Changing a minibinder against diadenosine tetraphosphate hydrolase

The target was diadenosine tetraphosphate hydrolase from Bacillaceae.

Target sequence: MDCLICAKHFQNNNILYQDDYWVLTHGPVQSQLLGYLYLEPKRHVENWTEFTDEELRELGPLIKKVETAIQSLIPIERLYSVTISEAVRHIHLHLIPRFEGLNVKGLALIEQATQQKSQSKELSEKDYELFIKKLKEQL

Starting binder: QNFFFSSKEDRKSALALLDLLEKAFPGDPEIQALIKRMRKAVEKGDEDYEEVKRLALAFLQSEAKGSSSSQQSALDALIYAI

Computed backbone of the complex, before any changes:
């Protein structure tokens, strides 16, 4: 098995939510962004045309559920959804919340999340653990 | 496409991630060899996604896989940046 995401799912570490088709995990503390999530199919899918209709029918409701859960904990203005799969070809959606009151947005926020380029290190691992616990309760 | 190697700041961040992963596997010679090669690539600014994938896979398959949240975060930072 050469797919890192499949291997990660097999280890079953730090899963916030899963159903028959989808897995949701939280992004790393290095991103300094609570609510930055990875949304990935359980099946190794590399291209959108490879999804079954059943998988796709579940996706939209799940993204709505995720945004609702995040917003119940932290007011957000936008939830970005970004799919960029170059070296790790297993499709994964970066779900990136842009919070109310933040000046960082757009491509700069996407870079902060995916490339850990935060100018601030205010959030601790304990802050992450607490948020993740609360988010799980909403999913 | 590999943002870890695009600047001195990016390389410093990548080296810090490797430090965390190294502490997870102090006695595993295969993983230590992979980390050593990855440090060398990062220091030279070489974009070698295959070495990042090998390291991440070795970490995920090890019995000593990141037991701390900080080590697991460092692994995710590597996986989802490429």
């Amino acid at each position: 098995m050469d797919c890192l995401i499949c291997a990660k799912h097999f280890q079953n570490n730090n899963i916030l939510y899963q159903d028959d088709y989808w897995v949701l995990t939280h992004g790393p503390v290095q991103s300094q962004l609570l609510g930055y999530l990875y949304l990935e199919p359980k099946r190794h899918v590399e291209n959108w045309t490879e999804f079954t209709d059943e998988e796709l029918r579940e996706l939209g409701p799940l993204i709505k559920k995720v945004e609702t859960a995040i917003q119940s904990l932290i007011p957000i203005e936008r939830l970005y959804s970004v799919t960029i799969s170059e070296a790790v070809r297993h499709i994964h959606l970066h779900l990136i919340p842009r919070f109310e009151g933040l000046n960082v947005k757009g491509l700069a926020l996407i870079e902060q999340a995916t490339q850990q380029k935060s100018q601030s290190k205010e959030l601790s691992e304990k802050d992450y653990e607490l948020f993740i616990k609360k988010l799980k309760e909403q999913l | 496409q590999n943002f870890f190697f695009s600047s001195k700041e990016d390389r410093k961040s990548a080296l810090a991630l490797l430090d965390l992963l190294e502490k997870a596997f102090p006695g595993d010679p295969e993983i230590q060899a992979l980390i050593k090669r990855m440090r060398k690539a990062v220091e030279k600014g070489d974009e070698d996604y295959e070495e990042v994938k090998r390291l991440a896979l070795a970490f995920l398959q090890s019995e000593a896989k990141g037991s701390s949240s900080s080590q697991q975060s460092a692994l995710d930072a590597l996986i989802y940046a490429i």

All structures and shifts in binding described here were predicted, not measured.

Round 1 changed the binder by p.Ala56Ile + p.Leu57Ile + p.Ile79Met + p.Tyr80Ser. The first three residues had rested on the target's Leu4, while Tyr80 lay against its Ile5, Lys8, Tyr38, Glu40 and His92, hydrogen bonding to Lys8 and Glu40. Computed against the parent (the best design so far), the set was strongly negative for binding. No reliable placement emerged. Losing the ring was a plausible cause, though not separable from the other changes.

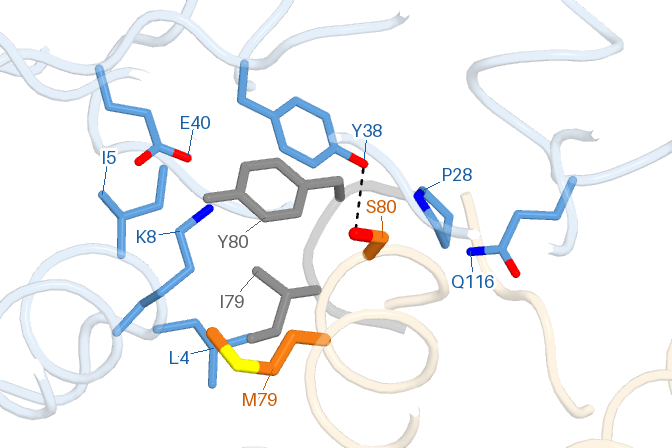
Binder changes p.Tyr80Ser + p.Ile79Met near target Leu4, Lys8, Tyr38 and Glu40, with old side chains gray, new ones orange and target residues blue. Here and below, any dashes link polar atoms that lie close in one sampled model; the text goes by what most predictions agree on, which may be fewer bonds.

Round 2 tried p.Gln1Asn + p.Asp10Glu + p.Leu60Asp + p.Asp76Asn. Gln1 had no regular partner, Asp10 paired with target Lys117, and Leu60 covered target Leu4, Ala7 and Lys8. Asp76 formed a salt bridge with that lysine and touched target Tyr38. The predicted outcome was a destabilized complex, its geometry uncertain. Putting charge on a hydrophobic patch and removing a salt bridge could both have contributed.

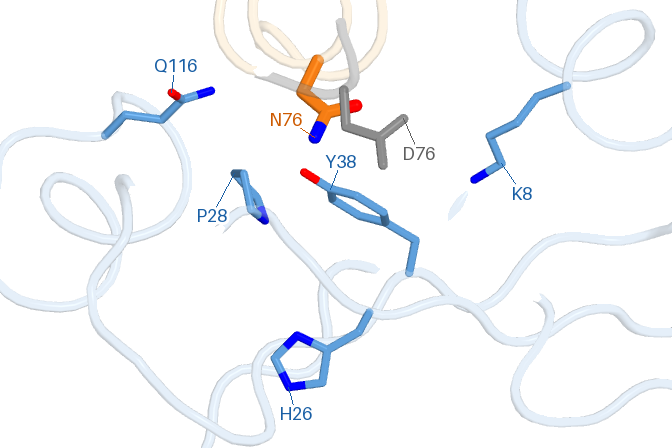
Binder p.Asp76Asn beside target Lys8, His26 and Tyr38.

Round 3 made p.Asp28Asn, in a binder loop with no lasting target contact. It was expected to raise affinity and was carried forward. Asn28 also stayed clear of the target, so the contacts did not explain the gain.

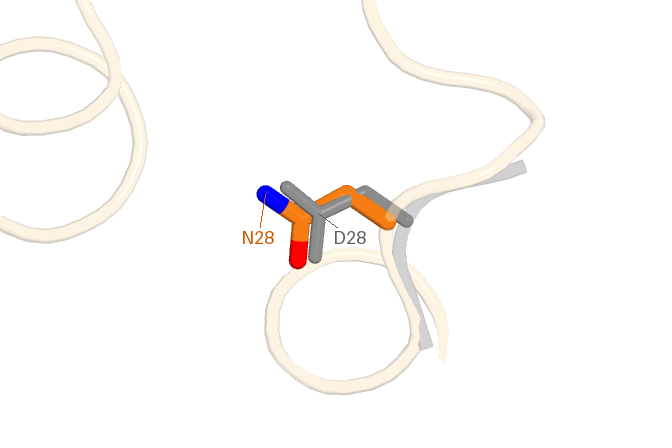
Binder p.Asp28Asn, with no target residue near enough to draw.

Round 4 tested p.Ala77Ser in the binder's fourth helix, where alanine sat against target Pro28 and Gln116. Relative to the parent, it was computed as negative for binding. Serine only grazed Gln116 and no longer met Pro28, suggesting that in this parent the hydroxyl gained nothing to offset the lost packing.

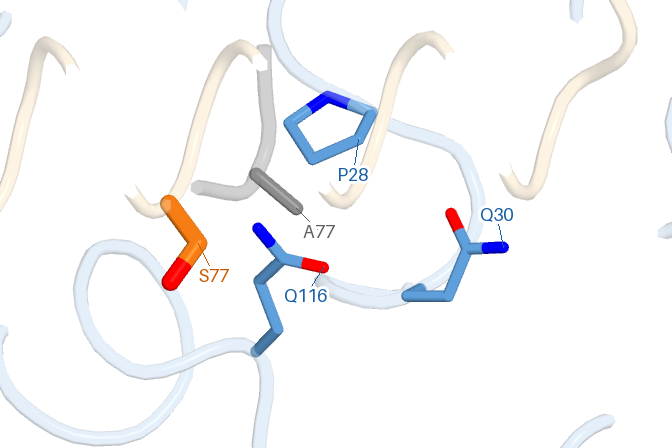
Binder p.Ala77Ser near target Pro28, Gln30 and Gln116.

Round 5 made p.Tyr80Val alone. The tyrosine had nestled among target Ile5, Lys8, Tyr38, Glu40, His92 and His94, with hydrogen bonds to Lys8 and Glu40. The modelled outcome was severe destabilization, with no dependable binding mode. Valine is hydrophobic but short and lacks a hydroxyl, so this site probably needed tyrosine's reach, its hydrogen bonding, or both.

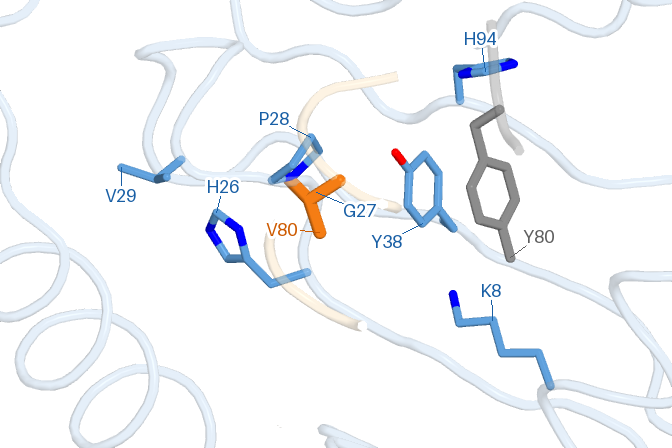
Binder p.Tyr80Val laid onto the earlier design's pose, near target Lys8, His26, Tyr38 and His94.

Round 6 introduced p.Ser73Thr, where the fourth helix met target Pro28. This was expected to lower affinity sharply, and the binder could not be placed with confidence. Threonine keeps the hydroxyl but adds a branching methyl group, so I would infer that there was very little spare room.

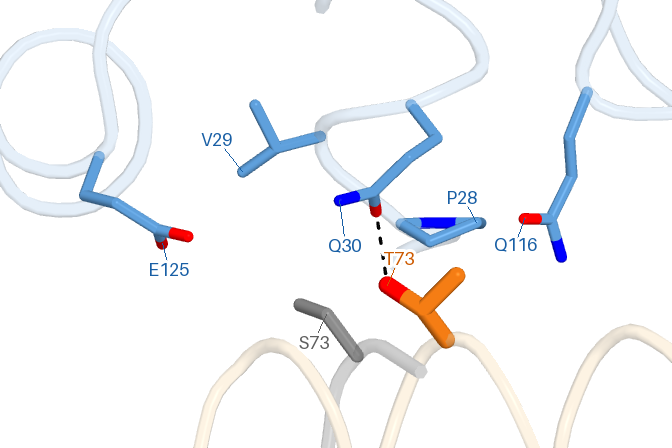
Binder p.Ser73Thr near target Pro28, Val29 and Gln30.

Round 7 tried p.Leu60Asn in the third helix. Leucine had covered target Leu4, Ala7 and Lys8, its backbone hydrogen bonding to target Gln11. The computed comparison with the parent was negative for binding and gave no trustworthy arrangement. Asparagine is close to leucine in size but polar, which suggested that this patch preferred hydrocarbon.

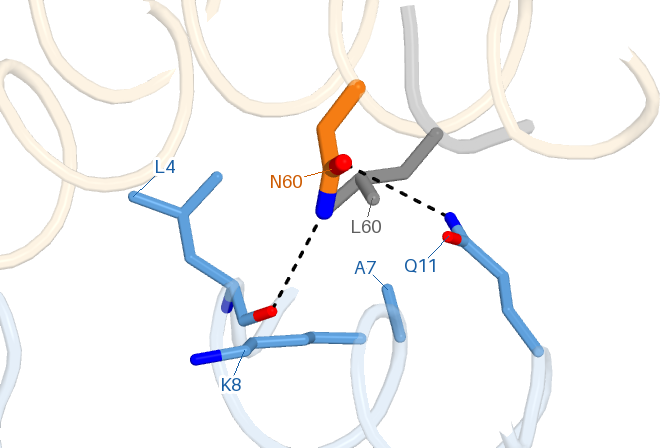
Binder p.Leu60Asn facing target Leu4, Ala7, Lys8 and Gln11.

Round 8 combined p.Gln61Arg + p.Glu63Leu + p.Ala64Pro + p.Ser69Ile. Gln61 and Ala64 had no consistent partners, Glu63 brushed target Gln11, and Ser69 skimmed target Glu125 and Glu129. The predicted outcome was a more stable complex, and all four were kept. Ile69 now packed against both glutamates, Arg61 and Leu63 lightly touched Gln11, and Pro64 made no steady contact. Binder Ser73 gained a hydrogen bond to the backbone of target Val29, and binder Leu20 and Gln72 met target Gln30 and Asn14, respectively, although some other contacts lapsed. Isoleucine covering the glutamates' carbon stems may have helped, but it was never tested alone.

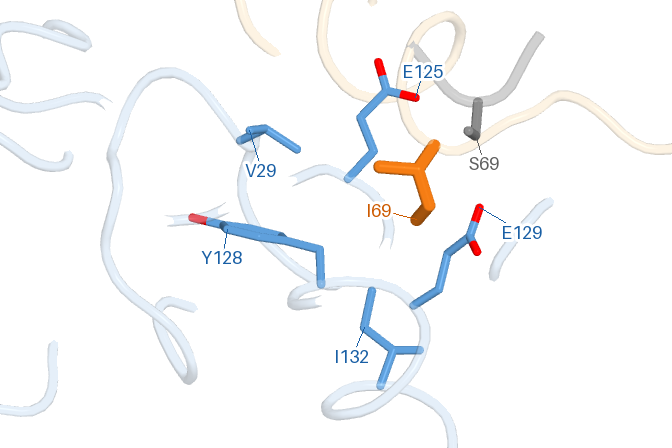
Binder p.Ser69Ile near target Val29, Glu125, Tyr128 and Glu129.

Round 9 tried p.Phe3Gln + p.Arg61Lys + p.Ala77Asn + p.Tyr80Lys. Phe3 had no fixed partner by then, Arg61 grazed target Gln11, Ala77 met target Gln116, and Tyr80 held its usual site. Affinity was expected to fall steeply, and no credible placement was found. Lysine might in principle pair with target Glu40, but it lacks a flat ring and would bring positive charge near target Lys8. The other changes could also have mattered.

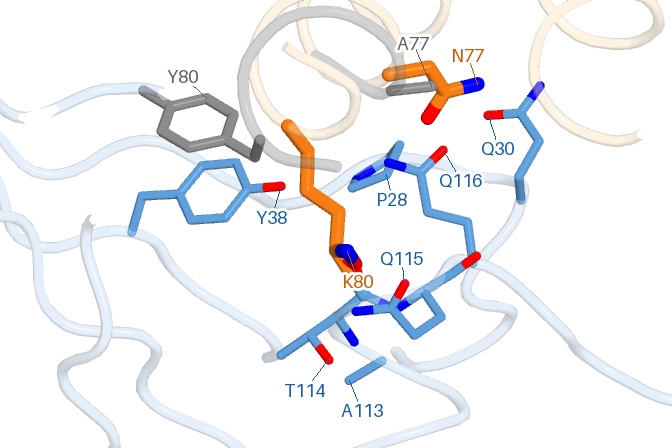
Binder p.Tyr80Lys + p.Ala77Asn near target Pro28, Tyr38 and Gln116.

Round 10 made p.Ser70Lys, replacing a serine that hydrogen bonded to target Glu125. Computed against the parent, it was flat for binding and was not kept. Lysine leaned on Glu125 without forming a salt bridge, apparently trading one modest interaction for another.

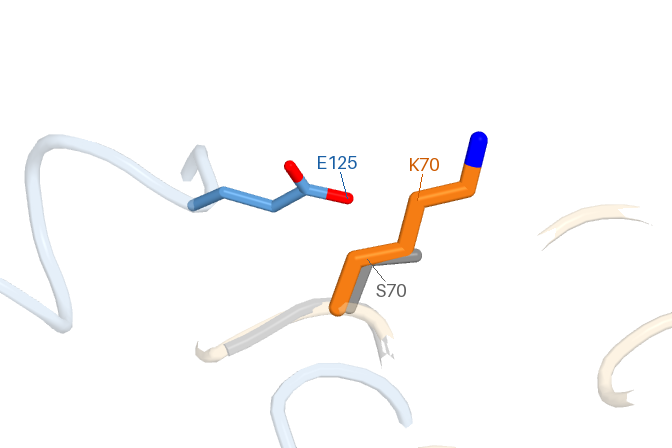
Binder p.Ser70Lys beside target Glu125.

Round 11 combined p.Leu57Phe + p.Arg61Glu + p.Ser73Ala + p.Tyr80Gln. On the target, Leu57 had touched Asp2 and Leu4, Arg61 had brushed Gln11, Ser73 had fitted against Pro28 and Val29, and Tyr80 had bonded to Lys8 and Glu40. The modelled complex was greatly destabilized, leaving its contacts unresolved. Alanine could not keep serine's hydrogen bond to the Val29 backbone, and glutamine offered no ring; either loss might have been costly.

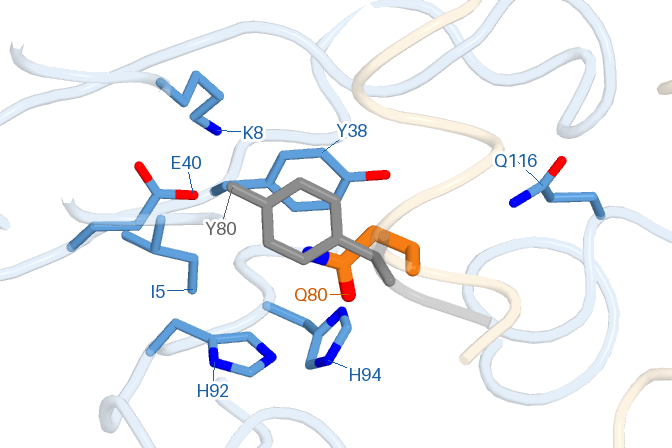
Binder p.Tyr80Gln among target Ile5, Lys8, Tyr38, Glu40 and His92.

Round 12 tested p.Phe3Ile + p.Leu20Gln + p.Lys53Glu + p.Ser70Pro. Phe3 lacked a steady contact, Leu20 rested on target Gln30, Lys53 skimmed target Asp2 and Leu4, and Ser70 bonded to target Glu125. The set was expected to lower affinity. Ile3 grazed target Gln115, Gln20 hydrogen bonded to Gln30, Pro70 lay against Glu125, and Glu53 lost touch with the target. Binder Tyr80 also stopped packing against target Glu40. Repulsion between Glu53 and Asp2, or proline straining the helix, were possible explanations.

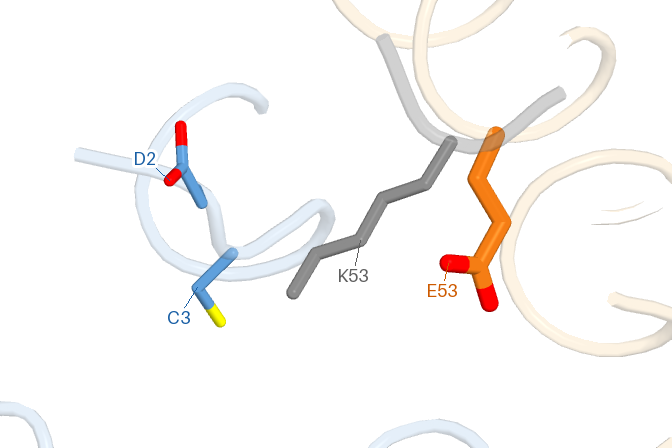
Binder p.Lys53Glu near target Asp2 and Cys3.

Round 13 made p.Leu20Arg in the first helix, where leucine lay against target Gln30. The computed result was flat for binding, so the parent stayed. Arginine kept that packing and hydrogen bonded to target Gln30 and Gln116, while binder Ala77 lost its packing on Gln116. The gains and loss may have cancelled.

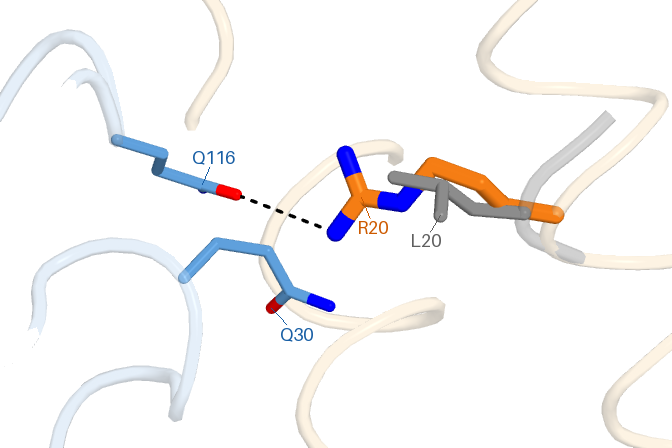
Binder p.Leu20Arg beside target Gln30 and Gln116.

Round 14 tried p.Tyr49Phe + p.Ser73Met + p.Tyr80Ser + p.Ala81Gly. Tyr49 had touched target Ala87, Ser73 had bonded to target Val29, Tyr80 had filled the site around target Tyr38 and Glu40, and Ala81 had grazed target Gln116. The predicted outcome was major destabilization without a well-defined complex. Crowding position 73 while removing the ring at 80 probably repeated the problems of rounds 5 and 6.

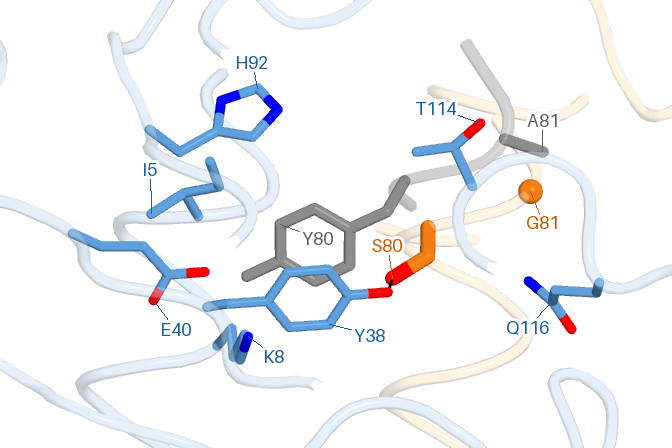
Binder p.Tyr80Ser + p.Ala81Gly near target Lys8, Tyr38, Glu40 and Gln116.

Round 15 introduced p.Ser67Leu in the loop before the fourth helix, where serine only brushed target Asn13 and Asn14. It was expected to raise affinity and became the parent. Leucine packed against Asn13, and its backbone hydrogen bonded to Asn14. Binder Ser70 also gained a backbone bond to target Glu125, though Ala77's packing on target Gln116 lapsed. The larger side chain probably helped seat the loop.

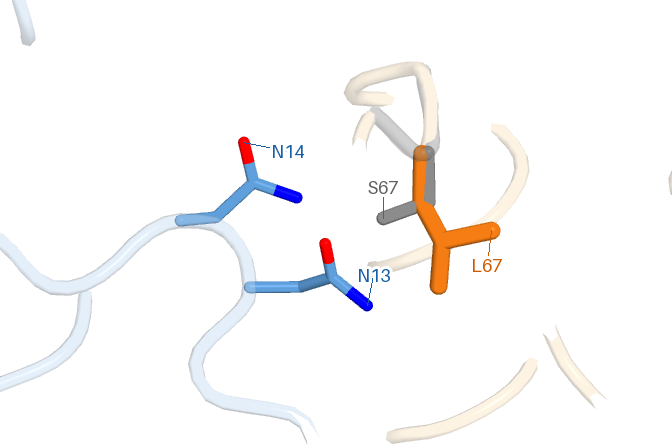
Binder p.Ser67Leu beside target Asn13 and Asn14.

Round 16 repeated p.Leu20Arg, with leucine still resting on target Gln30. Computed against the new parent, it was negative for binding. Arginine touched Gln30 without its earlier hydrogen bonds, and binder Ser70 lost its backbone bond to target Glu125. Arginine seemed to break even only when it found polar partners.

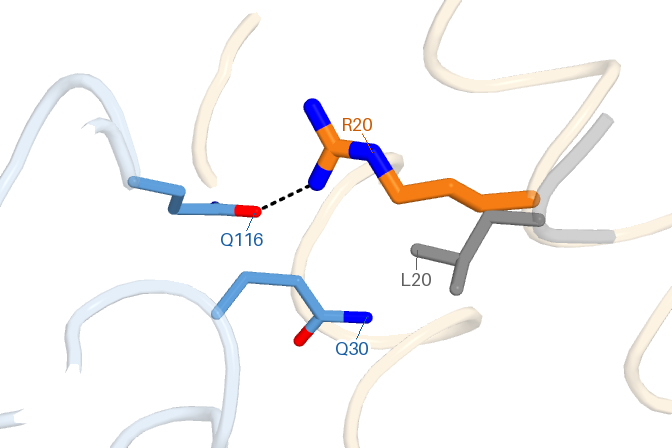
Binder p.Leu20Arg near target Gln30 and Gln116.

Round 17 tested p.Leu60Val. Leucine had contacted target Leu4 and Ala7, with a backbone bond to target Gln11. The predicted stability was essentially unchanged, and the parent stayed. Valine reached only Ala7, while binder Arg61 took over the backbone bond to Gln11. Alongside round 7, this suggested that hydrophobicity mattered more than length.

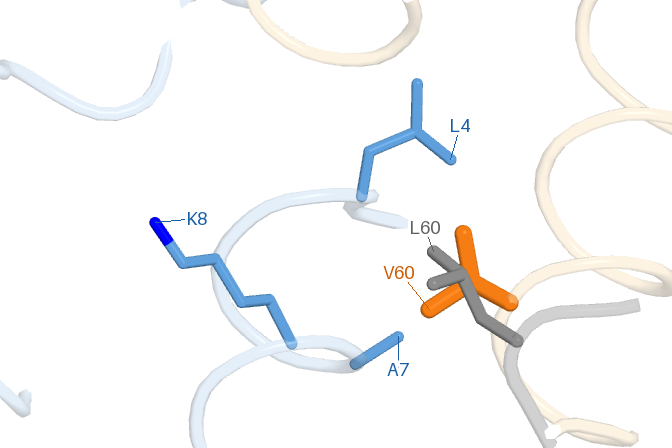
Binder p.Leu60Val facing target Leu4, Ala7 and Lys8.

Round 18 combined p.Phe3Gly + p.Arg61Ile + p.Asp76Asn + p.Ile79Leu. Phe3 had no regular partner. On the target, Arg61 had bonded to the Met1 backbone, Asp76 had paired with Lys8 and touched Tyr38, and Ile79 had covered Leu4 and Lys8. Affinity was expected to drop substantially. Gly3 remained unengaged, Leu79 kept isoleucine's contacts, and Ile61 made a backbone bond to target Gln11. Asn76 stayed against Tyr38 but exchanged the salt bridge for a hydrogen bond to the target's His26 backbone. That lost charge pair was a reasonable suspect, though not isolated.

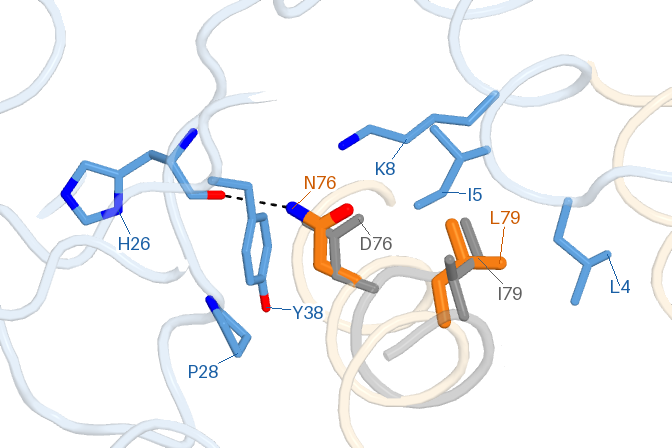
Binder p.Asp76Asn + p.Ile79Leu near target Leu4, Lys8, His26 and Tyr38.

Round 19 tried p.Asp10Ala + p.Leu17Lys + p.Leu60Val + p.Ala77Ser. Asp10 and Leu17 no longer had steady partners, Leu60 contacted target Leu4, Ala7 and Gln11, and Ala77 just reached target Gln116. Computed against the parent, the set was positive for binding and was kept. Ala10 stayed unengaged, Lys17 brushed Gln116, Val60 sat on Ala7, and Ser77 hydrogen bonded to target Gln30 and Gln116. Binder Lys65 gained a bond to the Gln11 backbone, while binder Tyr49 left target Ala87. Unlike in round 4, serine found hydrogen bond partners, so its value probably depended on context, although the credit belonged to the set.

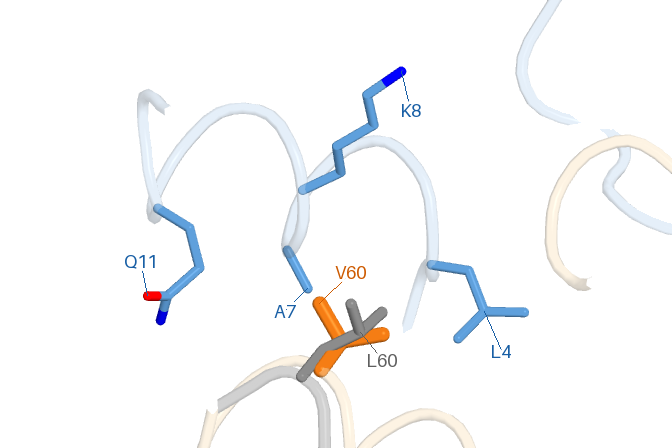
Binder p.Leu60Val near target Leu4, Ala7, Lys8 and Gln11.

That design was the best overall, with a confidently modelled interface and far better predicted binding than the start. It carried p.Asp10Ala + p.Leu17Lys + p.Asp28Asn + p.Leu60Val + p.Gln61Arg + p.Glu63Leu + p.Ala64Pro + p.Ser67Leu + p.Ser69Ile + p.Ala77Ser.

Final binder: QNFFFSSKEARKSALAKLDLLEKAFPGNPEIQALIKRMRKAVEKGDEDYEEVKRLALAFVRSLPKGLSISQQSALDSLIYAI

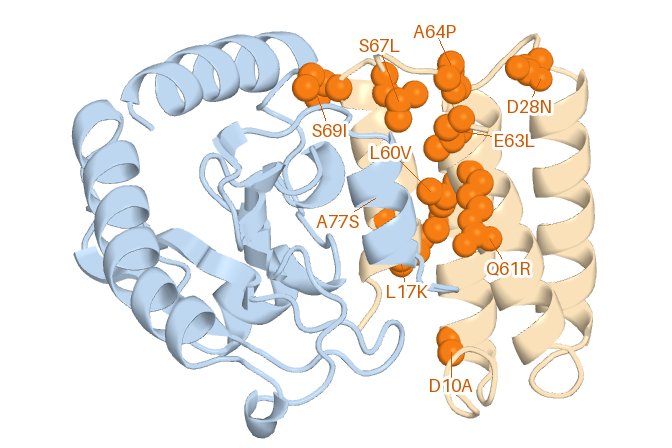
The whole final complex, with the target pale blue, the binder pale orange and side chains differing from the start as orange spheres.

For this target, the predictions favored an interface built on the binder's fourth helix: tyrosine at 80 to fill the site around target Tyr38 and bond to Lys8 and Glu40, and a small serine at 73 against the target's Val29 backbone. Aspartate at 76 opposite target Lys8 also looked worth keeping, on evidence from combined changes.

They also favored hydrophobic cover for target Leu4 and Ala7 from binder positions 56, 57, 60 and 79, and leucine at 67 against target Asn13. Binder Ile69 on target Glu125 and Glu129, Arg61 paired with target Asp2, and Ser77 bonded to target Gln30 and Gln116 were supported only as parts of sets. What the predictions argued against was replacing the tyrosine at 80, adding bulk at 73, putting a polar side chain at 60, or assuming that a change at 20 or 77 would behave alike in every parent.